# Design review: a nanobody against a DUF2949 domain-containing protein

The target is a DUF2949 domain-containing protein from Cyanophyceae, and the binder is a nanobody of 121 residues. Everything below is computed, not measured: a structure prediction model supplied both the complexes and the scores that ranked the mutants, and no assay was run.

Target sequence: MTTSQGQEIMEFNLQVTELGRFLQEELTISPAEISLVMQKQEELKAPIPMLLWQYGLVSRSRLDHLFDWLESQN

Starting nanobody: QVQLVESGGGLVQAGGSLRLSCAASGFTSSNTVTHWYRQAPGKEREWVAAISSDGDFIHYADSVKGRFTISRDNAKNTVYLQMNSLKPEDTAVYYCNVNEILRRGVERSYWGQGTQVTVSS

Folding the sequences together gives this model.
């Protein structure tokens, strides 16, 4: 694994782990549902919270919580 | 039968404005999300903005924040994209995409034909 590829893989894994953990633990979204959303994000380029809501995986109130959480991670 | 009709595209000088419309009919569910996407020749499709069917949830891509406003008129089943301060970089075919949420993890997605926006310098 090259240094450049290793850095990209590590950055991706960290982001997926943090967001994935939040989605599973706080929002009760399954790994299979996360995989569906990630695939659609690649196709549609829409924000993940919009895709989660679009597929009925989060309620409107939890969607606000998710956006607040995402903003707090910066 | 679901139908989506975009309109409002055209040629405009940089700094100008256009309002795009996406008129929708035939949905069986009131729970929808409408997106605007755009695609310039030779480029990947880019997400622009989205609005929920109740109008309370709105988001924009960073590239258009402060210049574009998405809105809806439920009486007409129409979503609008008001585009101000247009730049040559905004030149693209704009597509509306409506997603009807049927149940958890199940949706139907519909696309319009697109409307051309051309911004001259």
């Amino acid at each position: 694994m090259t240094t450049s590829q290793g850095q990209e893989i590590m950055e991706f894994n960290l982001q997926v782990t943090e967001l994935g953990r939040f989605l599973q633990e706080e929002l009760t979204i399954s790994p299979a549902e996360i995989s569906l959303v990630m695939q659609k994000q690649e196709e549609l380029k829409a924000p993940i919270p919009m895709l989660l809501w679009q597929y009925g995986l989060v309620s409107r109130s939890r969607l606000d919580h998710l956006f607040d959480w995402l903003e707090s991670q910066n | 039968q679901v139908q989506l009709v975009e309109s409002g595209g055209g040629l405009v000088q940089a700094g100008g404005s256009l309002r795009l419309s996406c008129a929708a009919s035939g949905f069986t569910s009131s729970n929808t999300v409408t997106h605007w996407y755009r695609q310039a020749p030779g480029k990947e499709r880019e997400w622009v903005a989205a609005i929920s069917s109740d109008g309370d949830f709105i988001h924009y891509a960073d590239s258009v924040k402060g210049r574009f406003t998405i809105s809806r008129d439920n009486a007409k089943n129409t979503v609008y994209l008001q585009m101000n301060s247009l730049k040559p970089e905004d030149t693209a075919v704009y597509y509306c995409n409506v997603n009807e949420i049927l149940r958890r993890g199940v949706e139907r997605s519909y696309w319009g034909q697109g409307t051309q926006v051309t911004v001259s310098s």

Residues are numbered sequentially along each chain. The nanobody has three variable loops, CDR1, CDR2 and CDR3, carried on a conserved framework. The model gave no trustworthy placement of the starting design on the target, so none of its side chains could be assigned a partner. Until a placement settles, a change in rank can be reported but not traced to a contact.

## CDR3 and its neighbor CDR2

The first mutant carried G105R, which put a long, positively charged side chain in the middle of CDR3. It was a poorer predicted binder than the starting design, which remained the current lead. Neither version had a reliable placement, so the contacts offered no explanation.

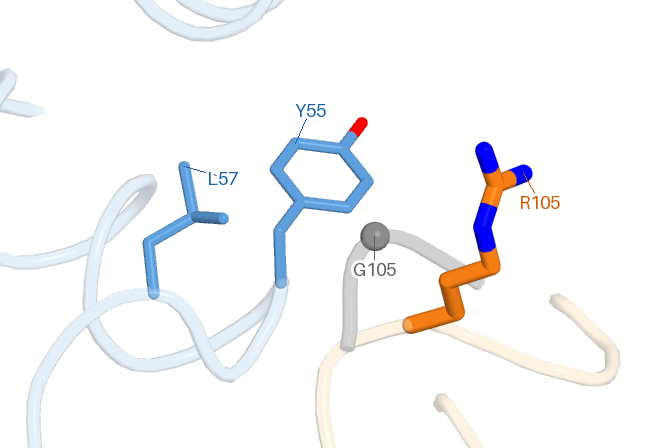
Close-up of G105R with the old side chain in gray, the new one in orange and target residues Y55 and L57 in blue. Only one of the repeated predictions is pictured each time, with dashes for its possible hydrogen bonds; the discussion ignores those that don't recur across predictions.

I101W exchanged one nonpolar CDR3 side chain for a larger, aromatic one. Predicted binding was essentially unchanged, and the starting design stayed in place. With no settled pose on either side, all that could be said was that the extra bulk was tolerated.

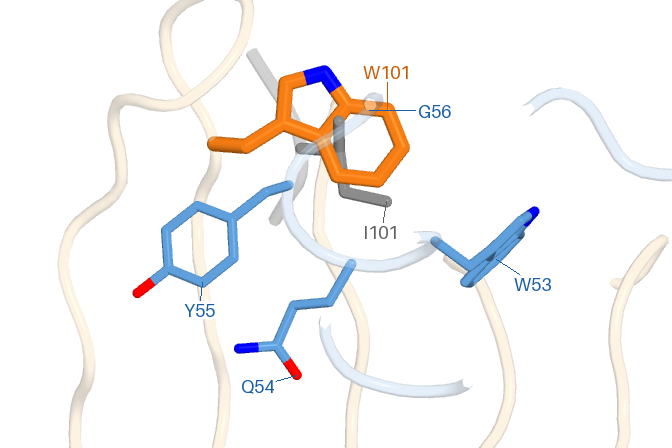
Close-up of I101W, with target residues W53, Q54, Y55 and G56.

N99T, near the start of CDR3, replaced an amide with a smaller side chain that still carried a polar hydroxyl. The mutant ranked lower, and the lead did not change. Again there were no dependable contacts to account for the loss.

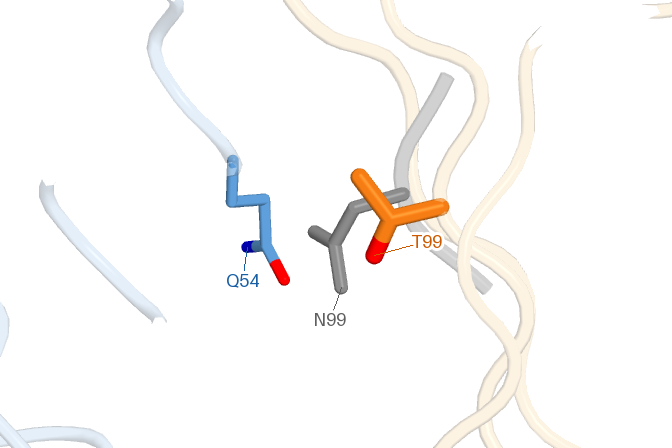
Close-up of N99T, with target residue Q54.

In CDR2, D56W removed a negative charge and introduced a large aromatic ring. It was predicted to destabilize the complex, so D56 was kept. The missing pose left open whether the lost charge or the added bulk mattered.

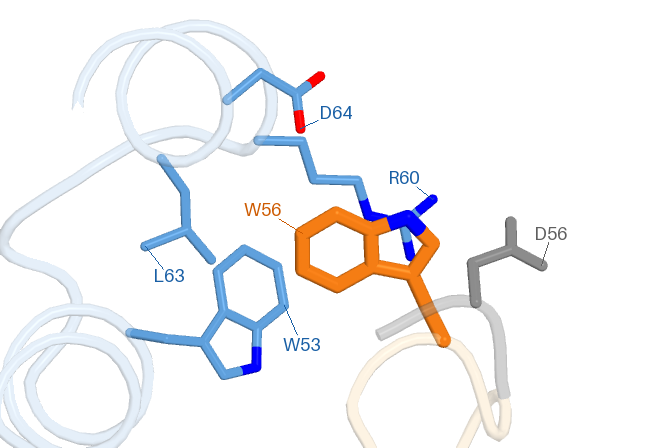
Close-up of D56W, with target residues W53, R60, L63 and D64.

G105D returned to the CDR3 glycine, this time with a negative charge. Predicted binding was weaker, and the starting design was still the current lead. Since arginine and aspartate carry opposite charges and both ranked lower here, the presence of any sizeable side chain may have been the problem, though no contact confirmed it.

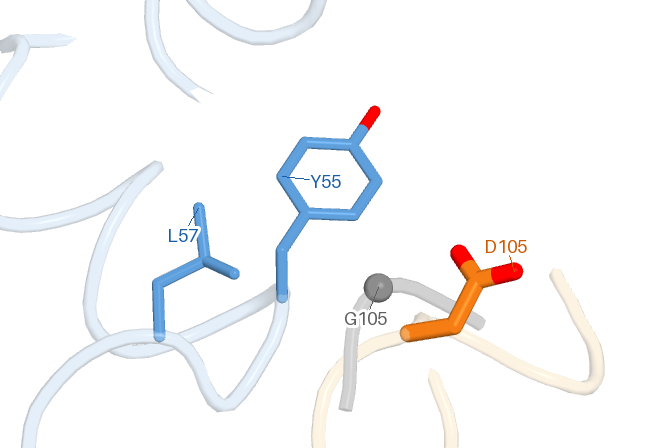
Close-up of G105D, with target residues Y55 and L57.

The next mutant combined S52Y/I101H/R104V: a larger aromatic residue in CDR2, and in CDR3 a polar ring for isoleucine and a nonpolar side chain for arginine. It ranked level with the lead and was not carried forward. Effects could have cancelled among the three mutations, and without a pose they could not be separated.

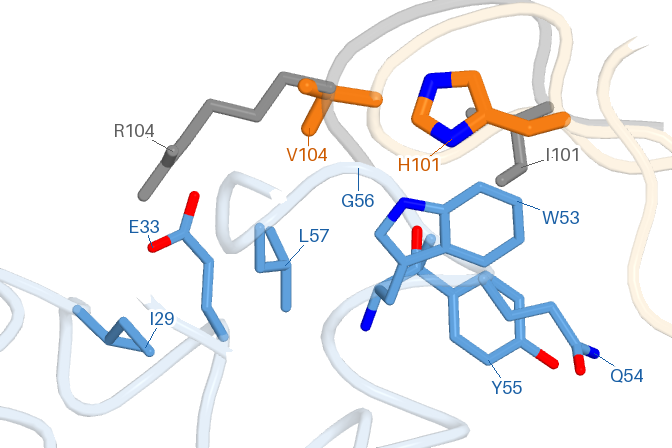
Close-up of R104V and I101H, with target residues I29, E33, W53, Q54, Y55, G56 and L57.

N99A cut the same CDR3 asparagine back to a small, nonpolar side chain. This was a better predicted binder and became the current lead. A99 now had a defined place, packed against the target's Q54. A plausible reason is that alanine fits there without bringing a polar group that needs a partner, which threonine would also have brought.

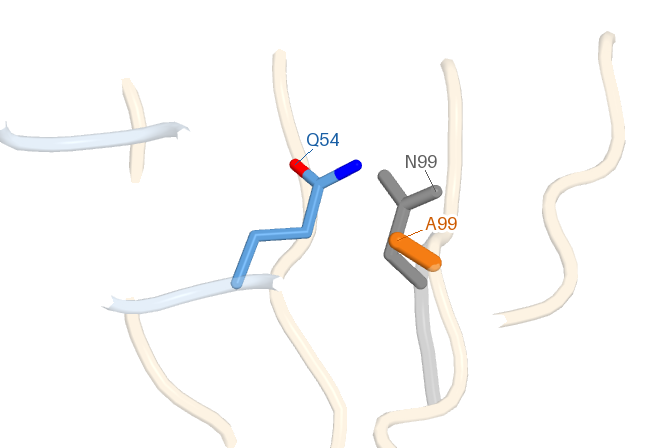
Close-up of N99A, with target residue Q54.

## CDR1 against W53, Q54 and M50

In the new lead, the nanobody's V33 packed on the target's W53 and Q54. V33T, a change to a similarly sized but more polar side chain, left the predicted ranking about where it was, and the lead stood. T33 kept W53 but lost Q54. Elsewhere, H59 gained packing on M50, I101 gained packing on G56, and the side chain of R104 gained a hydrogen bond to the backbone of L57, which may have offset the loss.

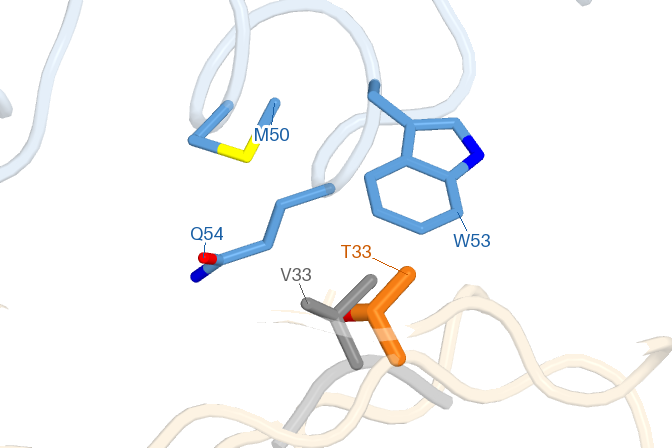
Close-up of V33T, with target residues M50, W53 and Q54.

V33L/H35T/A99Q changed two CDR1 residues and the CDR3 alanine together. The mutant was predicted to destabilize the complex, and the lead was retained. Before the change, V33 packed on W53 and Q54, H35 packed on M50 and hydrogen-bonded to Q54, and A99 packed on Q54. Afterward none of the three had a reliable placement. Losing that cluster fits the lower rank, but the blame cannot be divided among the mutations.

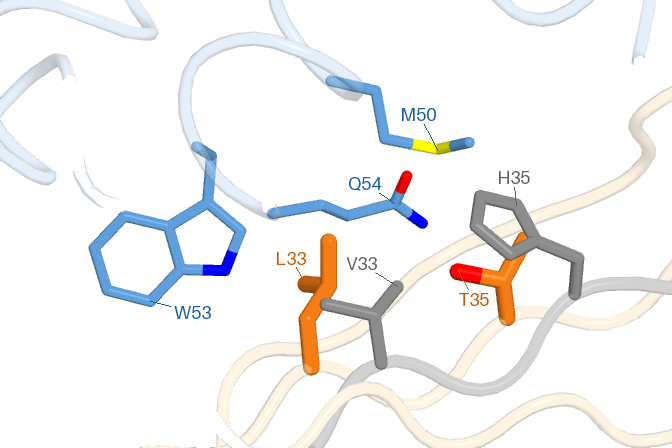
Close-up of V33L and H35T, with target residues M50, W53 and Q54.

## CDR2 over the M50 to F67 surface

F57 sat in CDR2 with its ring against the target's M50, W53, R60, L63 and F67. F57S replaced that ring with a small polar side chain, and predicted binding was no different overall; the lead stood. S57 kept only W53 and R60. New packing of W47 and H59 on M50, and a hydrogen bond from E107 to Q54, may have made up for the lost aromatic surface.

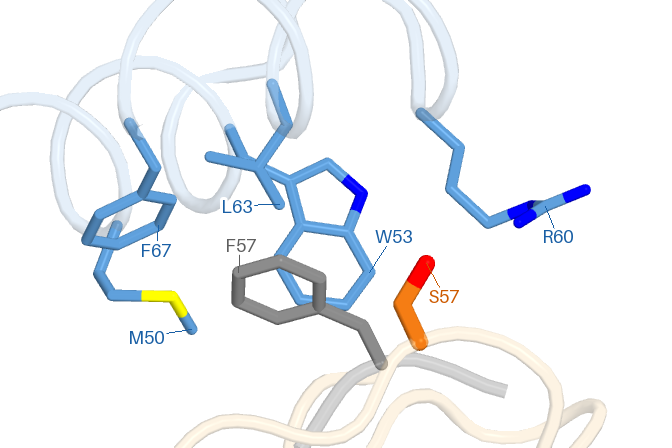
Close-up of F57S, with target residues M50, W53, R60, L63 and F67.

I101M swapped one nonpolar CDR3 side chain for a more flexible one. It was neither a better nor a poorer predicted binder, so I101 stayed. The isoleucine had packed on W53 and Q54, while the methionine packed on Q54, Y55 and G56. V33 gained M50 as H35 lost it, so similar nonpolar contact seemed to be redistributed.

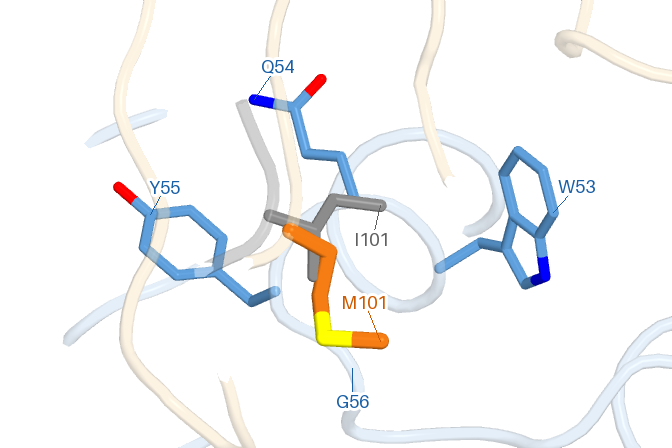
Close-up of I101M, with target residues W53, Q54, Y55 and G56.

V106I added a little nonpolar bulk farther along CDR3. The ranking held steady, and V106 was kept. Both side chains made only marginal contact with the target's Y55, which probably explains why the size change counted for little. E107 also gained a hydrogen bond to Q54, with no visible benefit in rank.

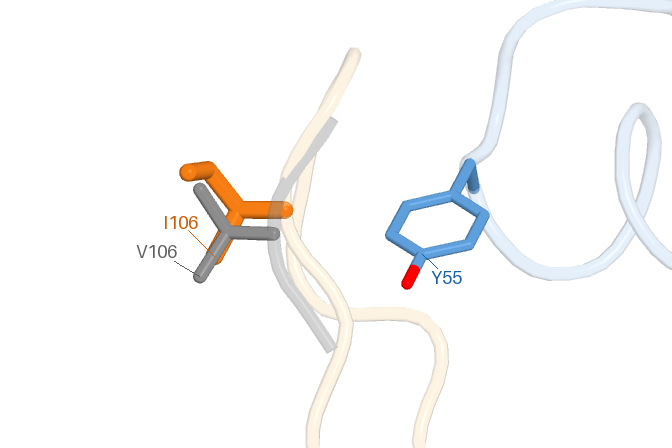
Close-up of V106I, with target residue Y55.

H59I replaced a polar CDR2 ring with a branched, nonpolar side chain. The mutant ranked higher and became the current lead. H59 had packed only on the target's F67; I59 packed on P47, M50 and F67, and a nonpolar side chain plausibly suits those nonpolar neighbors better. V33 also gained packing on M50, and the side chain of Y37 gained a hydrogen bond to the backbone of L44, while F57 gave up M50.

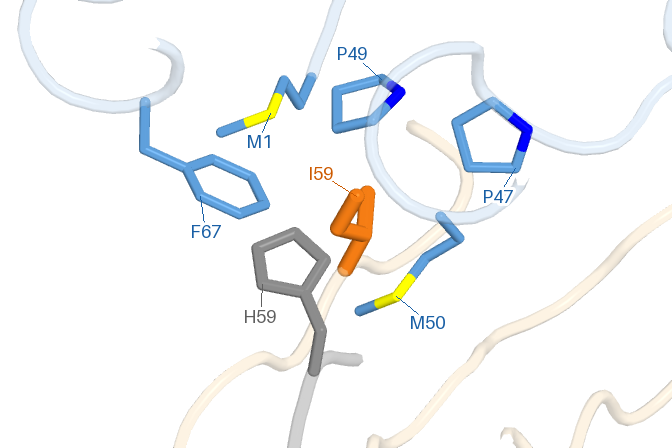
Close-up of H59I, with target residues M1, P47, P49, M50 and F67.

## Q54, R60 and D64

A99G removed the last side-chain carbon at that CDR3 position. Its predicted binding matched the lead's, and A99 was retained. Alanine's packing on Q54 shrank to a marginal touch, so that small contact seems to have contributed little by itself.

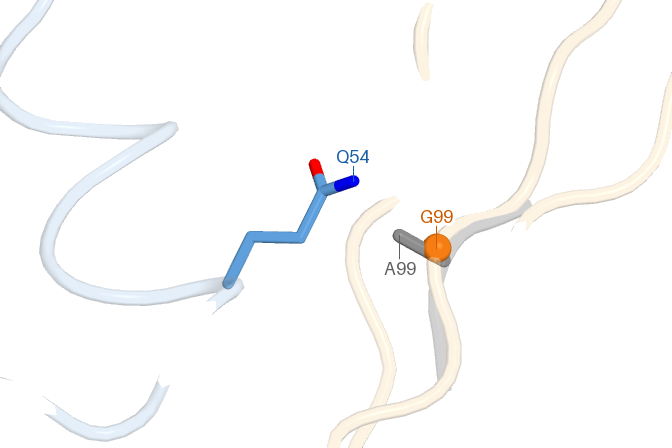
Close-up of A99G, with target residue Q54.

F57Y kept the aromatic ring in CDR2 and added a hydroxyl. It was predicted to stabilize the complex by a large margin and became the current lead. F57 had packed on R60, L63, D64 and F67. Y57 kept all of these, added W53, and its side chain hydrogen-bonded to D64 and to the backbone of R60. Tyrosine probably suits this spot because it pairs a broad ring with a polar group; serine had offered the hydroxyl without the ring.

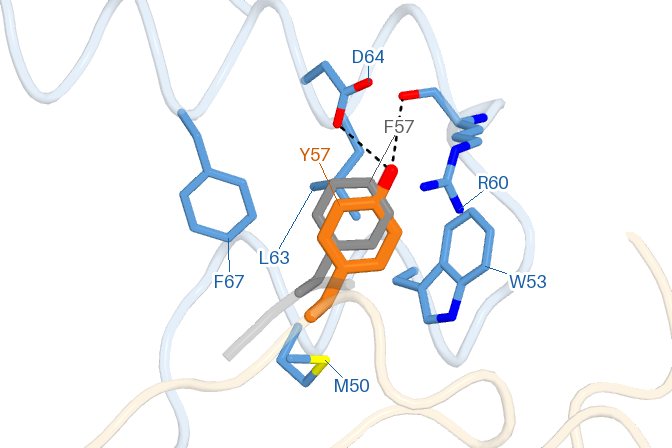
Close-up of F57Y, with target residues M50, W53, R60, L63, D64 and F67.

## CDR3 at Y55 and K40, and CDR2 beside them

E107 in CDR3 packed on the target's Y55 and hydrogen-bonded to it. E107T, which replaced the charged side chain with a smaller, uncharged one, was on a par with the lead in predicted binding and was not carried forward. T107 lost the hydrogen bond but packed on both Q54 and Y55, a trade that may explain the even result.

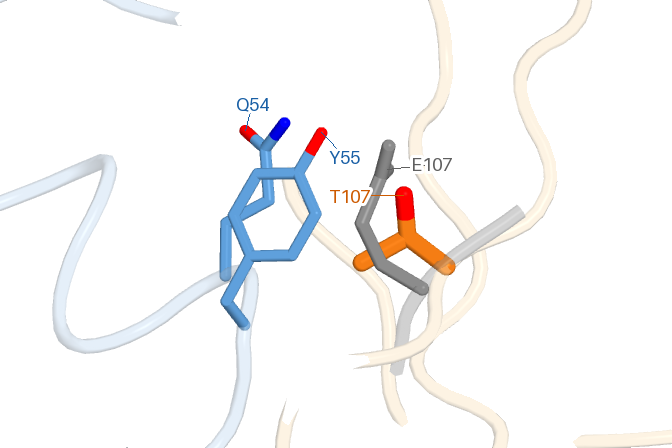
Close-up of E107T, with target residues Q54 and Y55.

D56Y/E107A/S109E put an aromatic ring in CDR2, a small nonpolar residue at 107 and a negative charge at 109. Together they made a better predicted binder, the new current lead. Y56 kept its packing on R60 but gave up the salt bridge D56 had made there, and D54 lost its own salt bridge to R60. A107 kept only its packing on Y55. S109 had made no steady contact, whereas E109 formed a salt bridge with K40 and a hydrogen bond to Y55. That new charge pairing is a likely contributor, but no mutant isolated it.

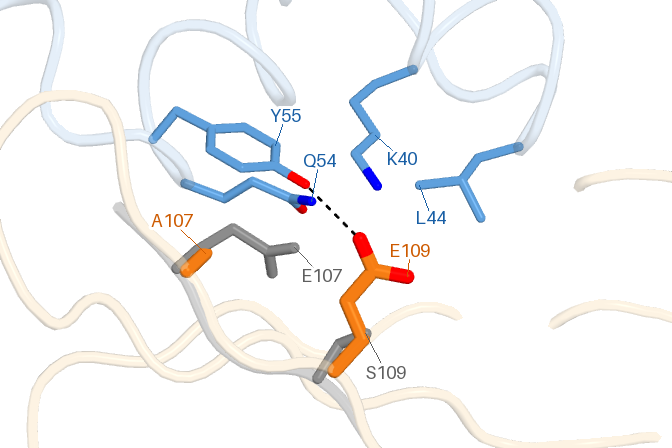
Close-up of E107A and S109E, with target residues K40, L44, Q54 and Y55.

A50, in CDR2, packed on the target's M50. A50E introduced a longer, negatively charged side chain, and predicted binding was much weaker, so the lead kept its alanine. E50 packed on P47 and M50 but gained no charged partner, and Y57 lost its packing on W53. Setting a charge against nonpolar residues is the likely cost, one that a regained salt bridge between D54 and R60 did not offset.

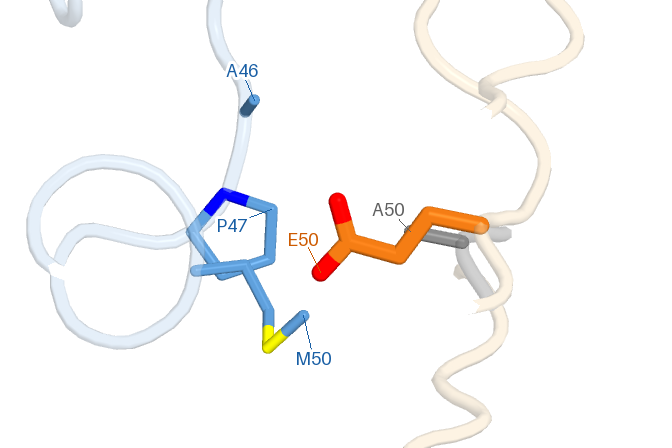
Close-up of A50E, with target residues A46, P47 and M50.

## The final design

The last lead, carrying N99A, H59I, F57Y and D56Y/E107A/S109E, was the best design overall. It ranked far above the starting nanobody, and its predicted placement was confident.

Final nanobody: QVQLVESGGGLVQAGGSLRLSCAASGFTSSNTVTHWYRQAPGKEREWVAAISSDGYYIIYADSVKGRFTISRDNAKNTVYLQMNSLKPEDTAVYYCNVAEILRRGVAREYWGQGTQVTVSS

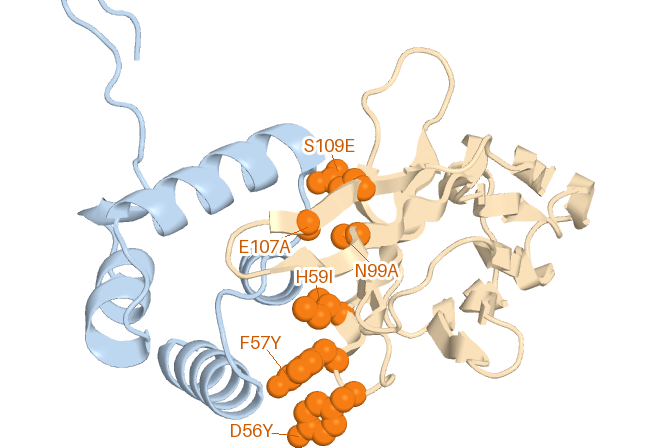
The whole final complex, with the target in pale blue, the nanobody in pale orange and the side chains that differ from the start shown as orange spheres.

## What this target wants from a binder

The predictions favor a mostly nonpolar center with polar and charged contacts around it. In CDR2, position 57 is the clearest case: tyrosine spans the target's M50, W53, R60, L63 and F67 while hydrogen-bonding to D64 and the backbone of R60. Position 59 favors a nonpolar side chain such as isoleucine against P47, M50 and F67. Position 50 should stay small and uncharged beside M50; glutamate there was strongly disfavored.

In CDR3, position 99 favors a small residue next to Q54. Alanine and glycine ranked alike, while asparagine and threonine did worse. Position 101 tolerates different nonpolar side chains near W53 and Q54. Glycine is the safer choice at 105, where its backbone hydrogen-bonds with the backbone of Y55, since both charged replacements ranked lower.

Other positions carry more doubt. Glutamate at 109 looks useful opposite K40, and tyrosine at 56 is acceptable on R60, but they were tested only together with E107A. Tryptophan at 56 ranked lower, so an aromatic ring there is not a general rule. The hydrogen bond from E107 to Y55 appears dispensable. R104 pairs with E33 in the final model, yet valine there cost nothing visible within a combined mutant tested before the pose had settled. In CDR1, V33 and H35 support the contacts with M50 and Q54; threonine at 33 was tolerated, but H35 was never tested alone.